# Minibinder mutants against 7-carboxy-7-deazaguanine synthase

The target is 7-carboxy-7-deazaguanine synthase from Clostridium.

Target sequence: MPQRTYIKEIFKSIQGEAEYVGYEQIFVRFIGCNIKCNYCDTDIDRCEEVTVYKNWDSKDYKTLRNPLDSAGLIKIIKELDAEERVHSISLTGGEPLINIDFLKEFLPEFKKVCSTKVFLETNGILHEELHSIAKYVDIVSMDLKLASYLRNRENFIPQHSEFLNECIENNIATYVKIVLDDNFSLEELNNYLDVVEPYKHKVNVYIQPMMDGDKMLISSQKLKLAFDCCREININVRIIPQIHKMLCLN

Starting binder: HGRNDEERERLQRQMERVAEEMQRAIEEGGDDEQFQRLMKRFAKLFKKYFKLREEDDDDEARRRRRRRN

Predicted complex (target, then binder):
Amino acid sequence: MPQRTYIKEIFKSIQGEAEYVGYEQIFVRFIGCNIKCNYCDTDIDRCEEVTVYKNWDSKDYKTLRNPLDSAGLIKIIKELDAEERVHSISLTGGEPLINIDFLKEFLPEFKKVCSTKVFLETNGILHEELHSIAKYVDIVSMDLKLASYLRNRENFIPQHSEFLNECIENNIATYVKIVLDDNFSLEELNNYLDVVEPYKHKVNVYIQPMMDGDKMLISSQKLKLAFDCCREININVRIIPQIHKMLCLN
Amino acid sequence: HGRNDEERERLQRQMERVAEEMQRAIEEGGDDEQFQRLMKRFAKLFKKYFKLREEDDDDEARRRRRRRN
Repeated sequence: MPQRTYIKEIFKSIQGEAEYVGYEQIFVRFIGCNIKCNYCDTDIDRCEEVTVYKNWDSKDYKTLRNPLDSAGLIKIIKELDAEERVHSISLTGGEPLINIDFLKEFLPEFKKVCSTKVFLETNGILHEELHSIAKYVDIVSMDLKLASYLRNRENFIPQHSEFLNECIENNIATYVKIVLDDNFSLEELNNYLDVVEPYKHKVNVYIQPMMDGDKMLISSQKLKLAFDCCREININVRIIPQIHKMLCLN
Repeated sequence: HGRNDEERERLQRQMERVAEEMQRAIEEGGDDEQFQRLMKRFAKLFKKYFKLREEDDDDEARRRRRRRN
């Protein structure tokens, strides 16, 4: 039987975060997540319908029945980008990797019919799932999820370490994102940066200011402290805020 | 190629320059107001880039409809 999965929305847009900000992508937002973050604002509840946005803002859309199979998703992607002009498709959502059975079927079929790159936005925990599809993934945007920002305060450092190692061993272009507000602990941040330190020559770190609408929840002084932590161990650190939240875009 | 390719490339380069300014502002100990102004400038450029891409998509959709008819 064809694998099927629940998808919240599909849309062509411009990446508003981190290393690939400004790049055109088709976003495929999966439903479901394996963790609960204090700052997550994504509605991950199942929907009977997929919303497909035809243009860059949310005014022009259509709906299709959930769940989708691989052929259905590929058809939608080709309709949104018939001339293959986008840089990549972005697999995002809550956590795309919880849909691994679908991805294991979808990604080989997608690669047969499109040359478009595969971009994975992930919380960087499900390393075994990544392993099973690593050869189809061109780019990984990996979060480091500080325990103090999780509702159950679970420590995922070991999983993050395994995940990043998997990315590097498979030569996947990889960068790391860390979302911070004014209350982060320097000691905790340093413990998570130790995950990146062995790969600092291959991986950039992006500090993302936590946002409430267009309001930053972190001061420039605290941002500088986070930068200094990275600089102390020679991690290449950058900052680009979540622009889509500032503009109220998808 | 859409009709706005050259202007889109120019806007992308402007966004990259503003991102570099934001980085320097943090590294040099800039204040919150300075950083917020740079972020607003970046967001404004991003919005212009968005609008240009939307125009190209509309033009492409019209061309596809004419071919099918």

Every structure here is a prediction, and every statement about binding is inferred from those models rather than measured.

## The middle of the second helix and the loop before it

Mutant 1 changes binder Phe46 to Met and Glu54 to Ala, and it ranks worse than the starting design, which serves as the baseline. Both positions lie on the binder's second helix. The Phe46 ring rests against target Ile14, Gln15, Gly16, Val21, Ile243, Leu247 and Leu249, whereas Met reaches only Ile14 and Ile243. Ala54 still touches target Trp56 and removes a negative charge near target Asp57. The thinner packing at 46 is the likelier cost, though the changes are not separated.

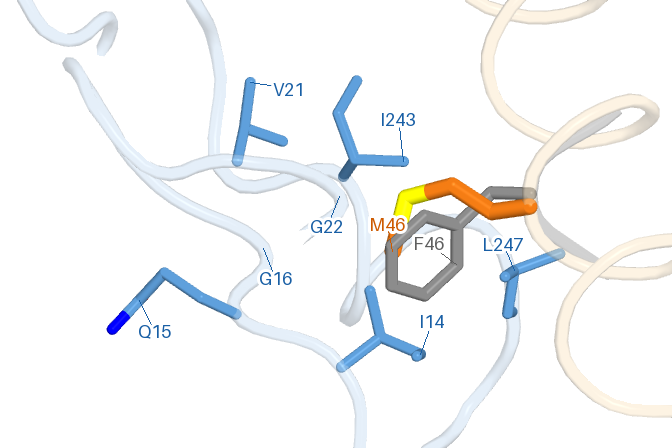
Phe46 to Met near target Ile14, Val21, Ile243 and Leu247, with the old side chain in gray, the new one in orange and target residues in blue. Each close-up shows one of several predicted models, with close polar atoms joined by dashes; a bond that most other predictions lack is treated as absent in the text.

Mutant 2 changes Gly29 to Asp and Ala43 to Ile. The calculation strongly disfavors it. In the baseline, Gly29 sits in the loop between the helices, just grazing target Lys224, and Ala43 lies against target Leu247. The mutant yields no reliable bound arrangement, so there are no new contacts to compare. Ile may crowd a spot suited to Ala, or the loop may need the flexibility of Gly.

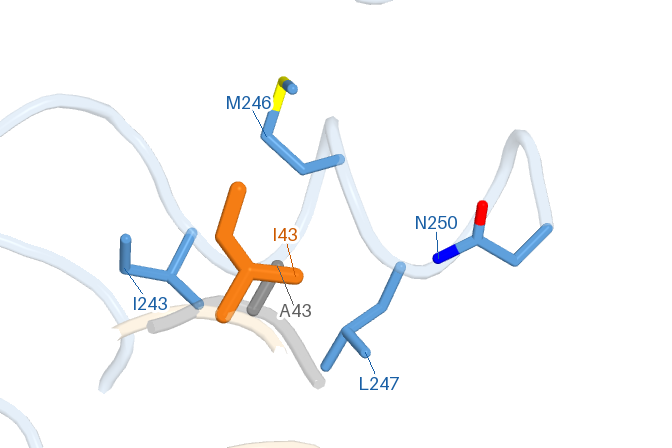
Ala43 to Ile, with target Ile243, Met246 and Leu247.

Mutant 3 changes Phe46 to Leu, which is predicted to weaken binding. Leu keeps target Ile14, Ile243 and Leu247 but gives up Gln15, Gly16, Val21 and Leu249. Further along the helix, binder Arg53 and Glu54 come off target Trp56. This change is made alone, and it agrees with the Met result: the site seems to need the breadth of an aromatic ring as well as a hydrophobic side chain.

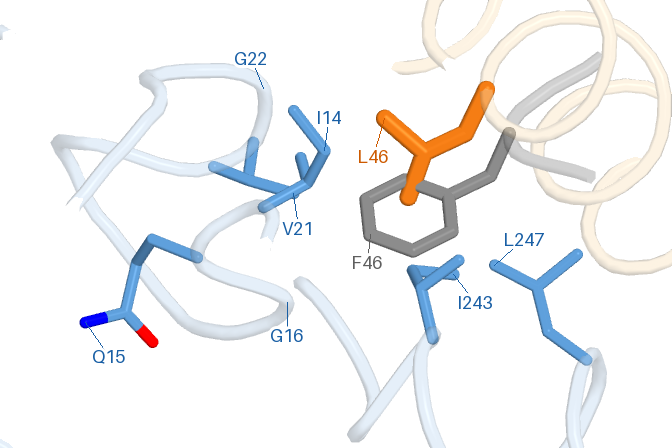
Phe46 to Leu among target Ile14, Gln15, Gly16, Val21, Ile243 and Leu247.

Mutant 4 changes Phe50 to Leu, and computed binding stays about level. One helical turn beyond Phe46, Leu holds on to target Ile14 and Trp56 and lets go of Leu249. The same substitution that costs at 46 is tolerated here, perhaps because the main packing partners remain within reach. The baseline keeps Phe50.

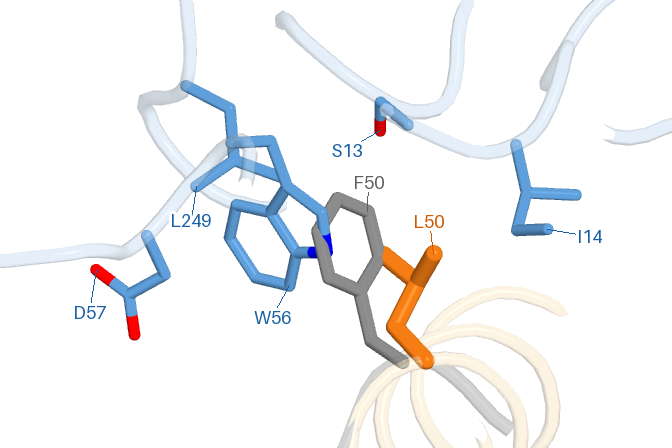
Phe50 to Leu, with target Ile14, Trp56 and Leu249.

## The second helix at target Ser220 and Trp56

Mutant 5 changes Asp32 to Val, and the modelled interface deteriorates. At the start of the second helix, Asp32 lies against target Ser219 and hydrogen bonds to both the side chain and backbone of Ser220. Val merely touches Ser220, and its side chain cannot hydrogen bond. A new salt bridge from binder Glu16 to target Arg238 apparently does not make up for this polar anchor.

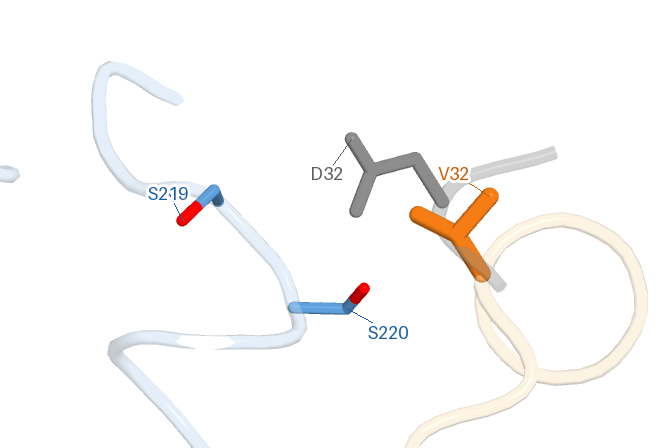
Asp32 to Val beside target Ser219 and Ser220.

Mutant 6 changes Asp31 to Ser and Glu54 to Trp. Computed binding goes up, and the mutant becomes the baseline with both changes. Loop position 31 only brushes target Ser220, before and after. Glu54 touches target Trp56 but brings its charge close to target Asp57, while Trp packs against both without that repulsion. This plausibly explains the gain, which comes despite a lost salt bridge between binder Asp57 and target Lys12, but a contribution from Ser31 cannot be excluded.

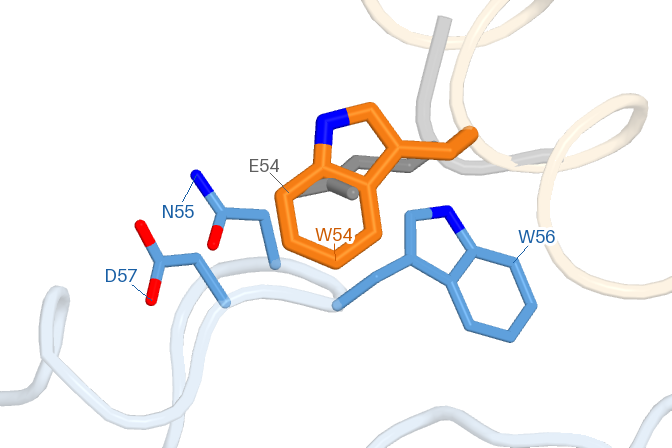
Glu54 to Trp, with target Asn55, Trp56 and Asp57.

## Both helices around target Phe227 and Pro241, and the Trp56 patch

Mutant 7 changes Phe35 to Trp and Ala43 to Leu, and it ranks far worse. Phe35, early in the second helix, fits against target Met216, Leu223 and Ile239, and Trp trades Leu223 for Pro241. Leu43 adds target Ile243 to the Met246 contact that Ala makes in this baseline. Meanwhile binder Met22 loses Pro241, Gln23 loses Phe227 and Phe42 loses Ile240. The extra bulk may displace neighbouring side chains, though either change could be responsible.

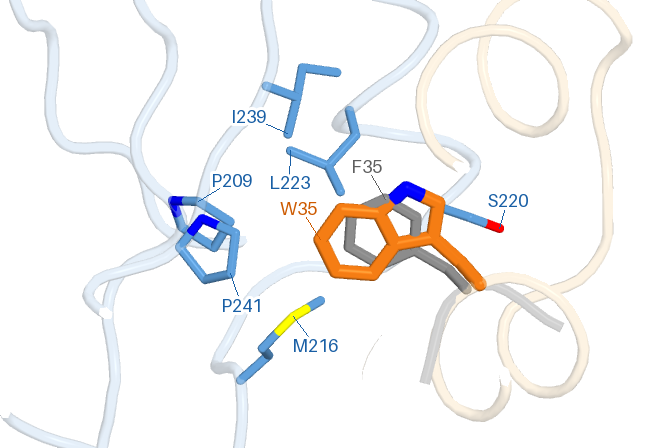
Phe35 to Trp near target Met216, Leu223, Ile239 and Pro241.

Mutant 8 changes Ile26 to Asn and binder Asp57 to Val. Computed binding falls sharply. In the baseline, Ile26 on the first helix nestles against target Ser220, Leu223, Lys224 and Phe227, while Asp57 touches and hydrogen bonds to target Trp56. The mutant cannot be placed on the target with confidence. A polar amide in the largely nonpolar seat of Ile26 is a reasonable suspect, but the effect of Val57 is unresolved.

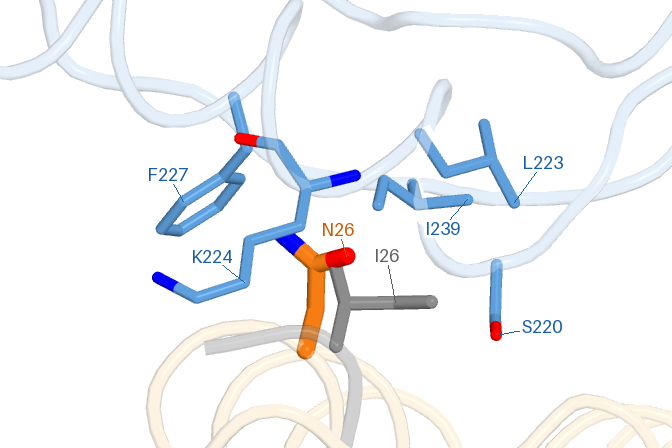
Ile26 to Asn, with target Ser220, Leu223, Lys224 and Phe227.

Mutant 9 changes Gln23 to Tyr and Phe50 to Tyr, a pair predicted to weaken binding greatly. On the first helix, Tyr23 still touches target Phe227 but lacks the hydrogen bond that Gln makes to the backbone of Val237, and binder Met22 slips off Pro241. Tyr50 meets target Ile14 and Trp56 just as Phe does. The visible losses point more toward position 23, although the added hydroxyl at 50 could also be unwelcome.

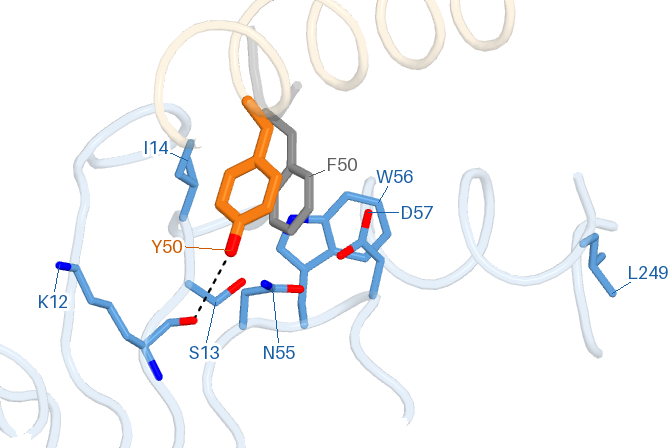
Phe50 to Tyr, with target Ile14, Trp56 and Leu249.

## The far end of the second helix

Mutant 10 changes Arg64 to Gln and ranks about the same. Arg64 forms a salt bridge with target Glu83, and Gln makes no lasting contact with the target. An exposed charge pair at the rim of an interface often contributes little, which may be the case here. The change is not carried forward.

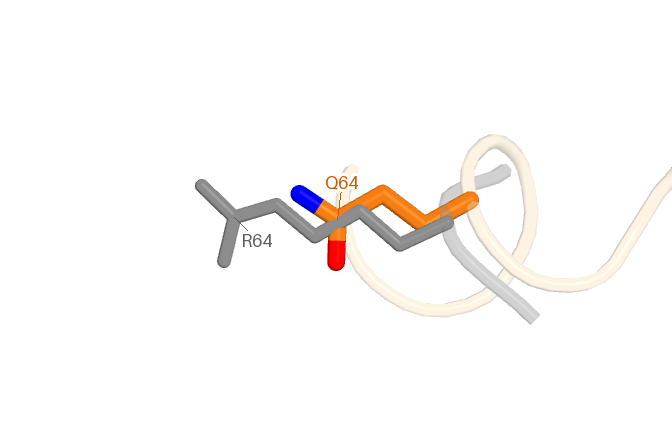
Arg64 to Gln, with the old binder laid onto the new pose and no target residue near enough to draw.

Mutant 11 changes Arg53 to Trp. The calculation favors it, and Trp53 joins the baseline. Arg touches target Ile14 and Trp56 and forms a salt bridge with Glu24. Trp leaves Trp56 and spreads over Lys12, Ser13, Ile14 and Glu24, hydrogen bonding to Glu24. The indole offers a broad face together with an NH donor, so it probably improves packing on these target strands while still giving the acid a partner.

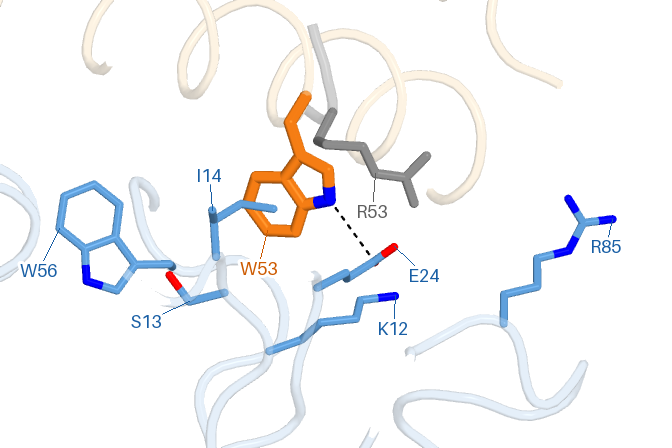
Arg53 to Trp, with target Lys12, Ser13, Ile14, Glu24 and Trp56.

## The turn between the helices

Mutant 12 changes Glu27 to Val and Gly29 to Trp, and computed binding goes down. At the end of the first helix, Val27 exchanges a salt bridge with target Arg231 for packing on Phe227, while binder Ile26 loses its own contact with Phe227. Trp29 finds no stable partner on the target. The cost could come from the missing charge pair, from replacing the loop Gly, or from both.

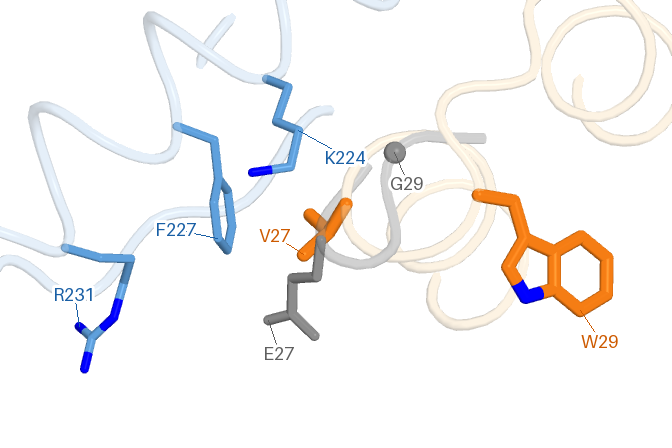
Glu27 to Val and Gly29 to Trp near target Lys224, Phe227 and Arg231.

Mutant 13 changes Asp32 to Gln, leaving predicted binding essentially unchanged. Gln preserves the contact with target Ser219 and the hydrogen bonds to Ser220, and it also bonds to the backbone of Ile218. Together with the Val result, this suggests that hydrogen bonding matters more here than negative charge. Asp32 stays in the baseline.

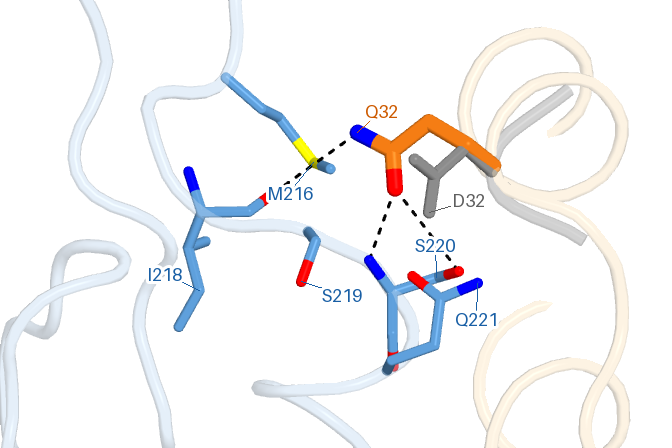
Asp32 to Gln, with target Ile218, Ser219 and Ser220.

## The helix faces over target Ile14, Arg238 and Ile243

Mutant 14 changes Phe50 to Leu, now alongside Trp53 and Trp54. The calculation again shows no clear preference. Leu retains target Ile14 and Trp56 and drops the contact that Phe makes with Leu247 in this baseline. A ring appears optional at this position in both backgrounds, and Phe50 is retained.

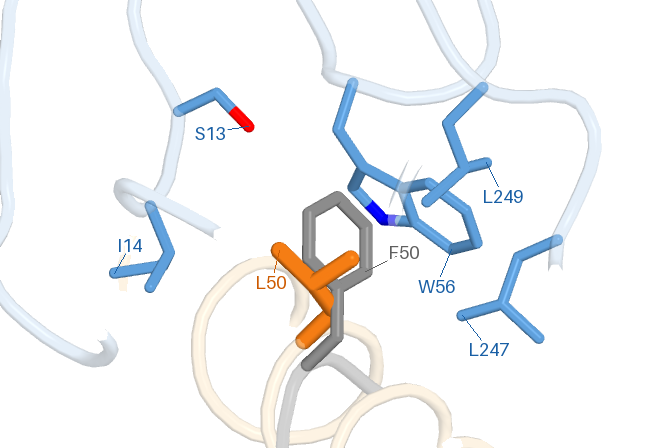
Phe50 to Leu near target Ile14, Trp56 and Leu247.

Mutant 15 changes Ala19 to Ser. The modelled interface improves, and Ser19 enters the baseline. On the first helix, Ala19 scarcely reaches target Ile240, whereas Ser hydrogen bonds to Arg238. One turn along, binder Gln23 gains packing on Arg238 and a hydrogen bond to the backbone of Ile239. The hydroxyl seems to supply a polar partner with little added bulk, and may help seat the helix.

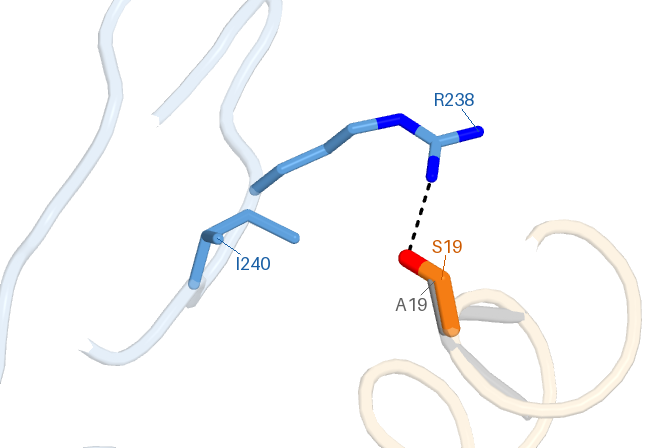
Ala19 to Ser, with target Arg238 and Ile240.

Mutant 16 changes Phe42 to Gln, and its ranking hardly moves. In this baseline Phe42, on the second helix, packs only on target Ile243, and Gln does the same, although binder Phe46 loses touch with Gln15. The ring at 42 appears to contribute much less than the one at 46. The change is not kept.

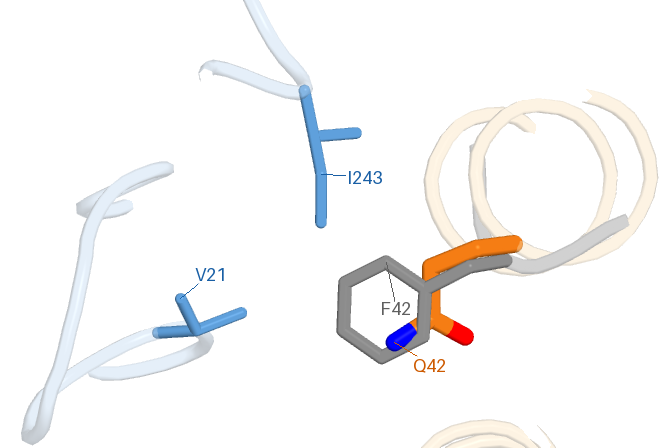
Phe42 to Gln beside target Val21 and Ile243.

## The resulting design

The best design is mutant 15, which carries Ala19 to Ser, Asp31 to Ser, Arg53 to Trp and Glu54 to Trp. It ranks far better than the start, and its interface is predicted with confidence. In this model Trp54 rests on target Asn55, so its exact partners are uncertain.

Final binder: HGRNDEERERLQRQMERVSEEMQRAIEEGGSDEQFQRLMKRFAKLFKKYFKLWWEDDDDEARRRRRRRN

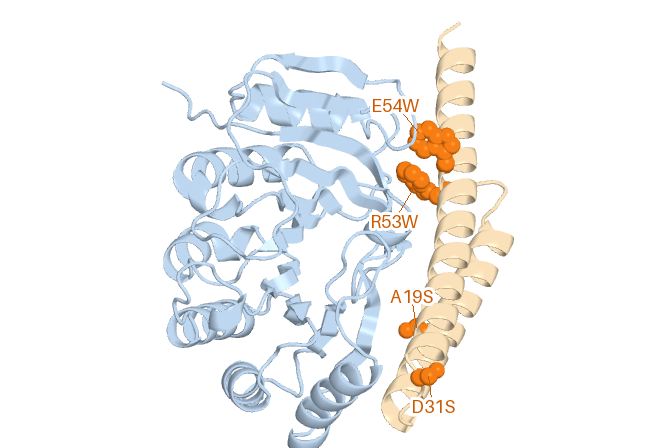
The final complex, with the target in pale blue, the binder in pale orange and the side chains that differ from the start as orange spheres.

## What the target wants from a binder

The predictions favor an aromatic ring at binder position 46, spanning target Ile14, Val21, Ile243 and Leu247, and Trp at 53, covering Lys12 to Ile14 and bonding to Glu24. Binder Met22, Ile26, Phe35 and Met39 provide further hydrophobic packing around target Met216, Leu223, Phe227, Ile239 and Pro241, though none is tested alone. Trp at 54 is favored together with Ser at 31.

The preferred polar anchors are Ser19 facing target Arg238 and Asp or Gln at 32 facing Ser220. Gln23, which bonds to the target backbone, and Glu27, which pairs with Arg231, look worth keeping on the evidence of double mutants. There is more freedom elsewhere: 50 accepts Leu, and 42 and 64 accept Gln.

The calculation argues against an aliphatic replacement at 46 and against Val at 32. Less certainly, since each appears only with a second change, it discourages larger side chains at 35 and 43, a polar residue at 26, and replacing Gly29.